User: A tryptophan sits on a helix at the binding site of this SMI1/KNR4 family protein from Microbacteriaceae. How does a 91-residue minibinder meet it?
Target: MTQVGLDEIERKYQLPLPADVRALWGWHDGADRTANSGFGDLFPQLTSAIDWAALTLRIRRDGDADDIWGADREPSAATRWVTLKGGQTSTEIDVTDPARGDCLVFIQDPTSPLDGFPRFTLTESIEGWILAVEIGYWYVEDGRWQYRPENYPSTPDRWRM
Starting binder: MGFSEAELLLKFLMNQIQAAVRSKSERAAEIFKKLYRRYVKEVDGKLVLKLPDGRKAPLTPKQAELVERVYRKFANGDEDEEIDLDEYEDL

Predicted complex (target, then binder):
Amino acid sequence: MTQVGLDEIERKYQLPLPADVRALWGWHDGADRTANSGFGDLFPQLTSAIDWAALTLRIRRDGDADDIWGADREPSAATRWVTLKGGQTSTEIDVTDPARGDCLVFIQDPTSPLDGFPRFTLTESIEGWILAVEIGYWYVEDGRWQYRPENYPSTPDRWRM
Amino acid sequence: MGFSEAELLLKFLMNQIQAAVRSKSERAAEIFKKLYRRYVKEVDGKLVLKLPDGRKAPLTPKQAELVERVYRKFANGDEDEEIDLDEYEDL
Repeated sequence: MTQVGLDEIERKYQLPLPADVRALWGWHDGADRTANSGFGDLFPQLTSAIDWAALTLRIRRDGDADDIWGADREPSAATRWVTLKGGQTSTEIDVTDPARGDCLVFIQDPTSPLDGFPRFTLTESIEGWILAVEIGYWYVEDGRWQYRPENYPSTPDRWRM
Repeated sequence: MGFSEAELLLKFLMNQIQAAVRSKSERAAEIFKKLYRRYVKEVDGKLVLKLPDGRKAPLTPKQAELVERVYRKFANGDEDEEIDLDEYEDL
């Protein structure tokens, strides 16, 4: 996506984007949908990534969050996310502080209270993806991404995207 | 091209259904029941999604069937009803 396109999205959503997020979606606006992976909603287009994150946050906060999720460790009203991977367990980039150059990423499960522990940086996540592909943990078969957990019995969380 | 709000809400609901049915998550079942009550409405005999912005999006017949079956299962406590999610993967 162009820098003008990124600026238009920031203005549309009133969401300043950190430099590493702008670099990632500036490189490519999400995964090609015709190459649908075995991972489902990995690396969506930026508008979808923002919309999914906003919907997730709204649902966690909507009404009385204590009635749905429990009170512990719910996101504050100021929290902003961009979704790196959608699905039942989503991977969210914390973009609350747009001055950060190394956004933190965490995996959240909407069926449980927010696990507020940052797991790795966005850079570490991308490097993990590249390594997993390079060593053959992730591979393409019949036009779909597959993975080989049996050949790699101890895999780090950053590979599971 | 991005997802519509209806598509995103439906994906979120389907994620809870998968956790409740395949993984037997009691928490996902409770969350799904609350989401159903908030976002799934009947209008003129048809189930629709009431979107966060107030618009209404129709469910397909298979989507409506699945959402309603799962809701009845967990709202009525019918543990003997088995729901095969593979029958619905083409939704």

Model: All structures and binding outcomes here come from computer prediction, not measurement. The binder's first helix lays Leu8 and Lys11 against that tryptophan, target Trp52. Its second helix reaches target Asp62 through Arg38 and Tyr39.

User: What does mutating the binder with Phe12Leu/Asn15Asp do to affinity?

Model: It raises predicted affinity, and this becomes the template. In the first helix, Phe12 rests on target Ile59, Trp69 and Pro110, whereas the smaller leucine only grazes Ile59 and Gly87. Position 15 loses its hydrogen bond to target Gly87. The binder shifts, letting Gln16 bond to target Gln88 and Arg27 pair with target Asp109. That repositioning may explain the gain, but neither mutation is tested alone.

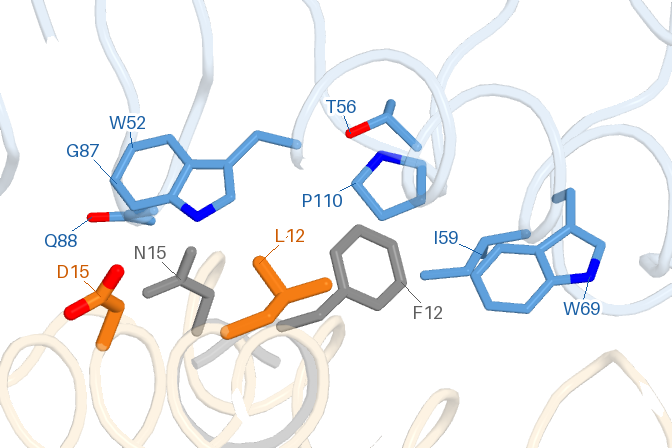
Phe12Leu/Asn15Asp near target Ile59, Trp69 and Gly87, with old side chains gray, new ones orange and target residues blue. Each close-up shows one of several predicted models, with close polar atoms joined by dashes; the text follows the consensus of the predictions, so the two can differ.

User: Imagine a binder differing from the template only by Gly2Pro. How does it compare?

Model: Predicted affinity is comparable, so the template stays. Glycine in the N-terminal loop has no steady contact, and proline merely brushes target Thr47.

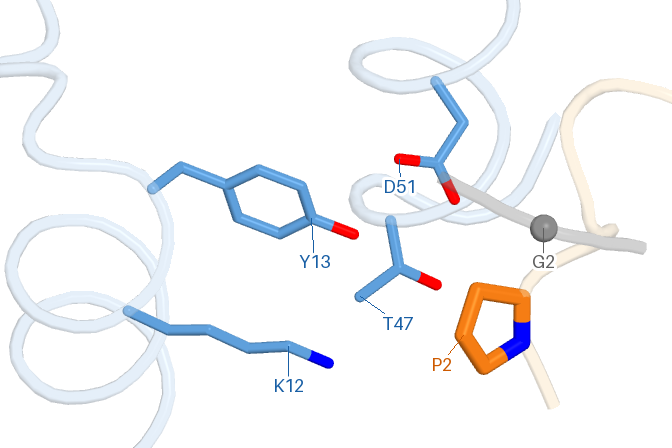
Gly2Pro near target Thr47 and Asp51, with the old binder laid onto the new pose.

User: Is Leu12Met/Lys34Arg/Arg38Lys/Pro52Ala a stronger binder?

Model: No, it is predicted to be weaker. In the template, second-helix Lys34 and Arg38 hydrogen-bond to the backbone of target Ile68 and Asp62 respectively, and the binder's loop residue Pro52 leans on target Arg58. The variant cannot be placed reliably, so the cause is unclear.

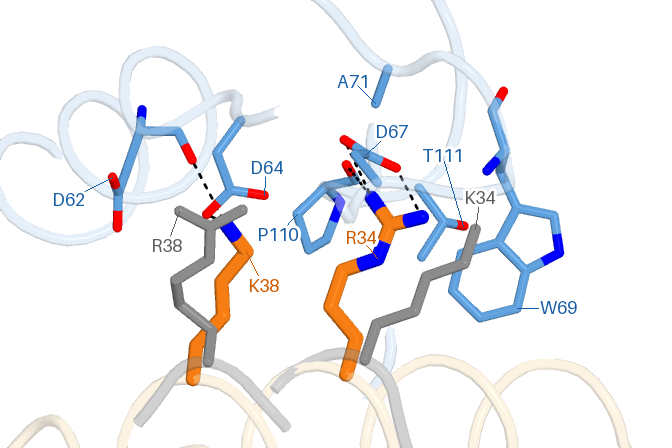
Arg38Lys and Lys34Arg near target Asp62, Asp67 and Trp69.

User: Should I prioritize Leu9Tyr/Ile31Gln?

Model: No, predicted binding falls sharply. Leu9 lightly touches target Leu55 and Ile59, while second-helix Ile31 sits against target Asp109, Pro110 and Thr111. No dependable pose emerges. A polar glutamine may suit that proline poorly, or tyrosine may crowd the first helix.

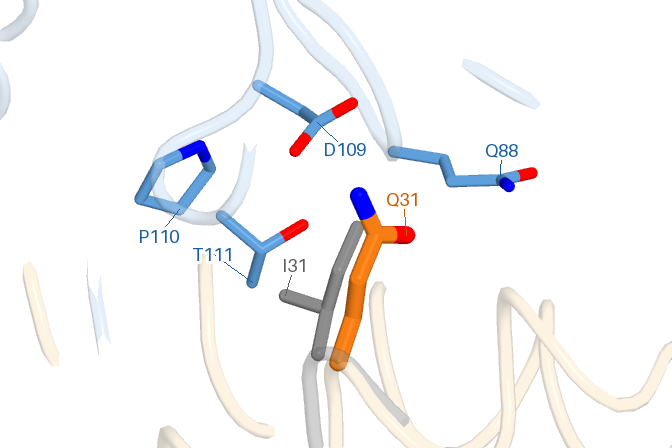
Ile31Gln laid onto the earlier pose, near target Asp109, Pro110 and Thr111.

User: Does Met1Gln/Gly2Pro/Phe3Tyr/Lys34Tyr make the association less stable?

Model: No, it is predicted to be more stable, and all four mutations enter the template. The previously unengaged N-terminus now meets target Arg33, through Gln1's backbone and Tyr3's side chain. Tyr34 gives up lysine's bond to target Ile68 and skims Gly63, Asp64 and Trp69. Anchoring the terminus plausibly helps, though credit cannot be divided, and Gly2Pro alone makes little difference.

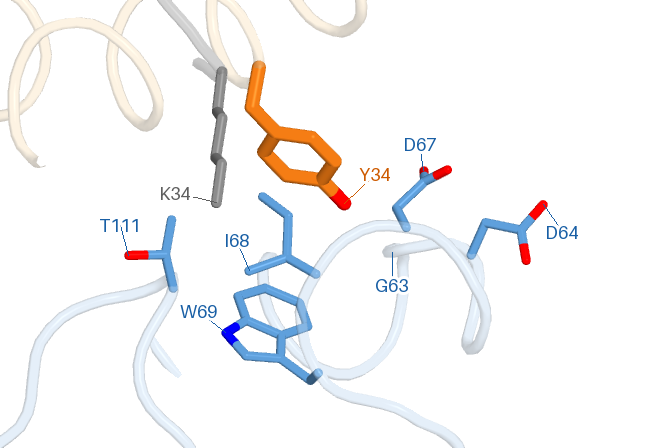
Lys34Tyr near target Asp64, Ile68 and Trp69.

User: What does Lys11Val/Ala19Met/Ser25Ala/Pro52Ile do to affinity?

Model: It greatly reduces predicted affinity. Lys11 lies on target Trp52 and forms a salt bridge with Asp41, which short, uncharged valine cannot do. Ala19 and Ser25 graze target Gln88, and Pro52 contacts target Leu55 and Arg58. The variant's placement is uncertain, so the lost bridge is only a suspect.

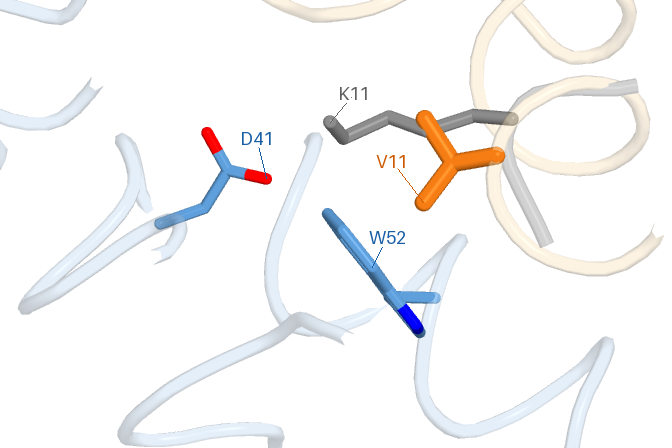
Lys11Val beside target Asp41 and Trp52.

User: Suppose only Tyr39Phe separates a binder from the template. How does it fare?

Model: Its predicted affinity is lower. Both rings rest on target Ile59, but only tyrosine has the hydroxyl that hydrogen-bonds to target Asp62. This round isolates one mutation, so that bond probably matters, although binder Leu35 also loses contact with Ile59.

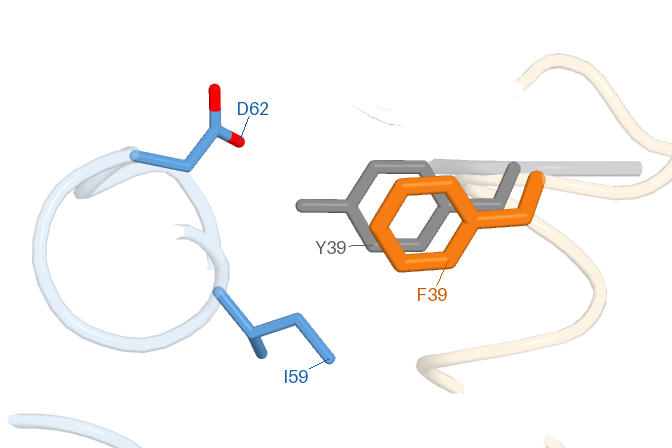
Tyr39Phe beside target Ile59 and Asp62.

User: Does Leu8Tyr/Leu9Phe/Lys11Asn/Arg38His bind more strongly?

Model: No, the prediction is much weaker, with no trustworthy pose. Leu8 fits against target Asp51 and Trp52, while Lys11 and Arg38 pair with target Asp41 and Asp62. The mutations add bulk and remove both positive charges, and either could hurt.

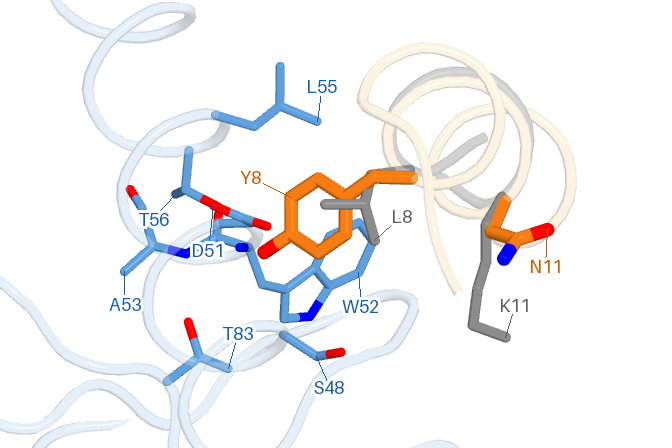
Leu8Tyr and Lys11Asn laid onto the earlier pose, near target Asp51, Trp52 and Leu55.

User: Is Pro2Glu/Leu8Val/Lys11Ser/Arg38Glu worth prioritizing?

Model: No, predicted binding drops steeply, and the pose is unresolved. Shorter side chains at 8 and 11 would probably cover less of target Trp52. Glutamates at 2 and 38 could also be repelled by target Asp51 and Asp62, which the original residues touch.

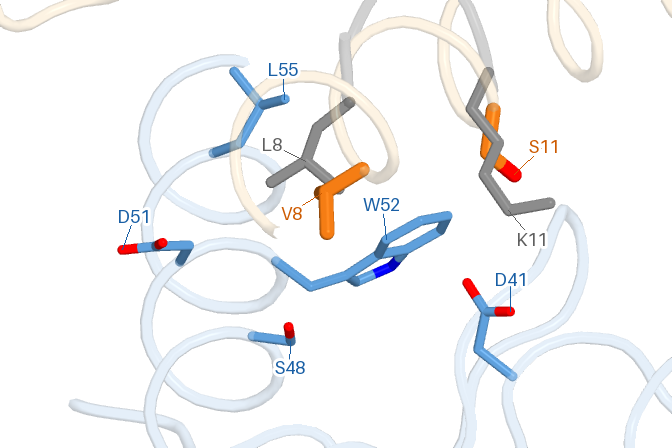
Leu8Val and Lys11Ser near target Asp41, Asp51 and Trp52.

User: Does Lys11Arg/Arg22Phe destabilize the association?

Model: Yes, it is predicted to be less stable. Arginine keeps lysine's contacts with target Asp41 and Trp52, and position 22 has no steady contact either way. However, the binder shifts, breaking Gln16's bond to target Gln88 and Arg27's bridge to target Asp109. Those losses may outweigh Tyr3's new bonds.

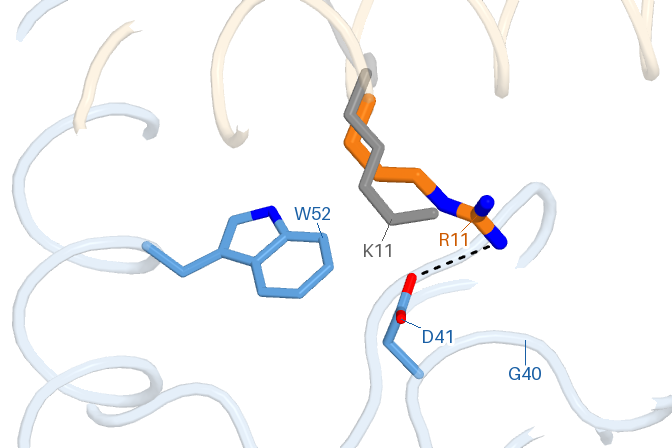
Lys11Arg near target Gly40, Asp41 and Trp52.

User: How does Leu12Trp/Pro52Phe affect affinity?

Model: It reduces predicted affinity. Where leucine makes only light contact, tryptophan presses on target Leu55, Thr56, Ile59 and Pro110 and hydrogen-bonds to Thr56. Phe52 keeps proline's partners. Meanwhile, binder Glu5 loses its salt bridge to target Arg58, so extra bulk may displace useful contacts.

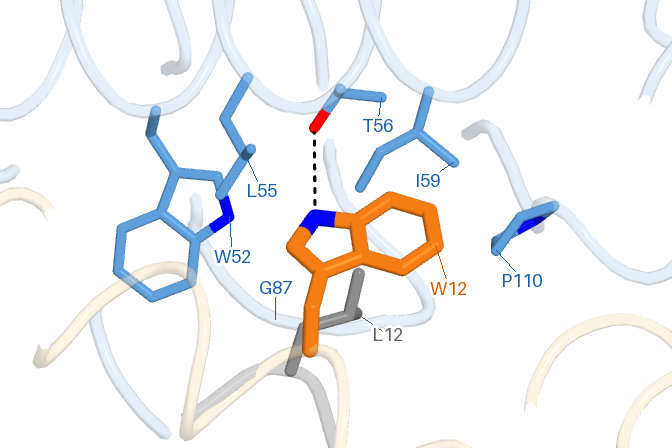
Leu12Trp among target Leu55, Thr56, Ile59 and Pro110.

User: Picture the template with Tyr3Leu/Leu8Tyr. How does it compare?

Model: Predicted affinity is far lower. Position 3 leaves target Arg33 for Trp52. Tyr8 still touches Trp52 but leaves Asp51 and bonds to target Gly87. The binder shifts, and Lys11 comes off Trp52, suggesting that these mutations disturb the fit around that ring.

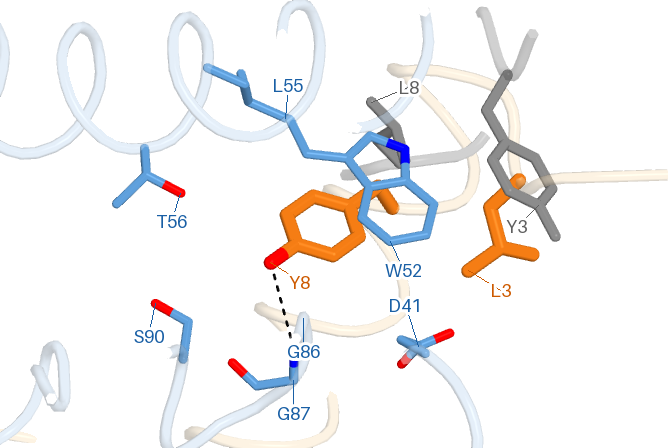
Leu8Tyr and Tyr3Leu near target Trp52, Gly86 and Gly87.

User: Is Tyr3Arg/Glu5Arg/Lys11Pro/Asp15Glu stronger?

Model: No, it is predicted to be weaker, in a different pose. Position 5 trades target Arg58 for Asp67 and Glu74, but comes close to the like-charged Arg60. Glu15 takes over Arg58, Arg3 leaves target Arg33, and Pro11 has no steady contact. Proline may also distort the helix.

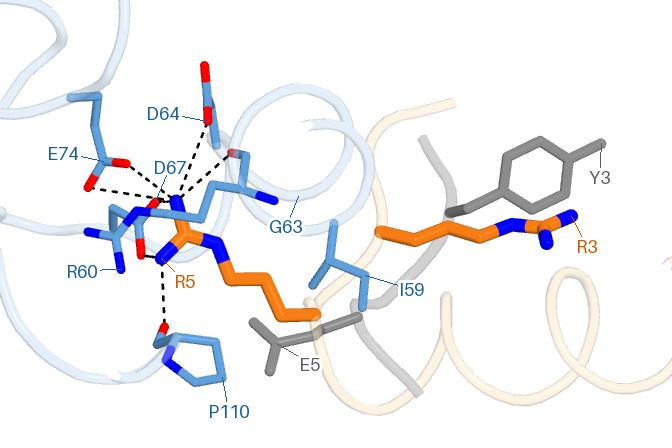
Glu5Arg and Tyr3Arg near target Arg60, Asp67 and Glu74, with the old binder laid onto the new pose.

User: Should Gln16Lys/Ala28Tyr be a priority?

Model: No, predicted binding falls. Lys16 retains glutamine's bond to the backbone of target Gln88. Second-helix Ala28 only brushes Gln88, whereas tyrosine bonds to target Asp109. The pose shifts, and binder Arg27 and Ile31 lose Asp109, perhaps a poor exchange.

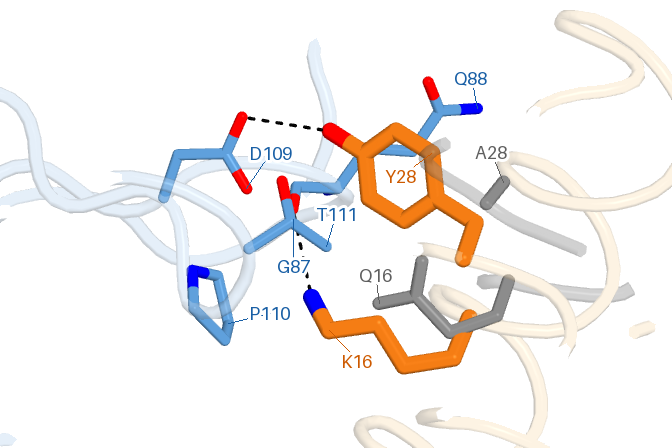
Ala28Tyr and Gln16Lys near target Gln88, Asp109 and Thr111.

User: Does Asp15Ala make the association less stable?

Model: No, predicted stability rises, and it joins the template. Aspartate touches target Gly87, while alanine nestles against both Gly87 and Gln88, and binder Gln16 gains another hydrogen bond to Gln88. A small, uncharged side chain probably lets the helix settle against this loop without burying a charge.

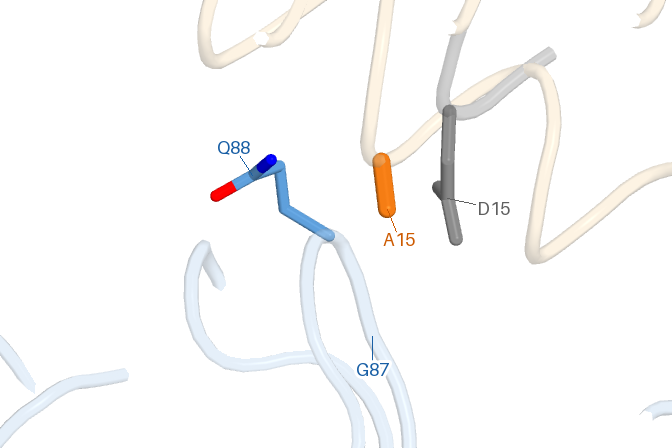
Asp15Ala beside target Gly87 and Gln88.

User: Which design is best overall?

Model: The one carrying Met1Gln/Gly2Pro/Phe3Tyr/Phe12Leu/Asn15Ala/Lys34Tyr. It is predicted to bind far better than the start, with a confidently modelled interface.
Its sequence: QPYSEAELLLKLLMAQIQAAVRSKSERAAEIFKYLYRRYVKEVDGKLVLKLPDGRKAPLTPKQAELVERVYRKFANGDEDEEIDLDEYEDL

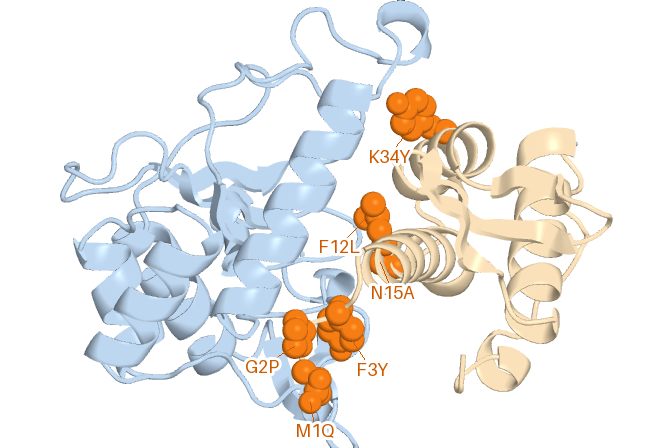
The whole final complex, with the target pale blue, the binder pale orange and side chains that differ from the start as orange spheres.

User: What does this target want from a binder?

Model: The predictions favor Leu8 and Lys11 against target Trp52, and complementary charges across the site: binder Glu5, Lys11, Arg27 and Arg38 facing target Arg58, Asp41, Asp109 and Asp62 respectively. They also favor nonpolar Ile31 on target Pro110, Pro52 on target Leu55 and Arg58, and Gln1 and Tyr3 by target Arg33.

The clearest preferences, from single mutations, are tyrosine's hydroxyl at 39 for target Asp62 and small, neutral alanine at 15, where neighboring Gln16 bonds to target Gln88. The predictions argue against large aromatics at 8, 9, 12 and 28, and against replacing Lys11 or Arg38, though those warnings rest on combined mutations.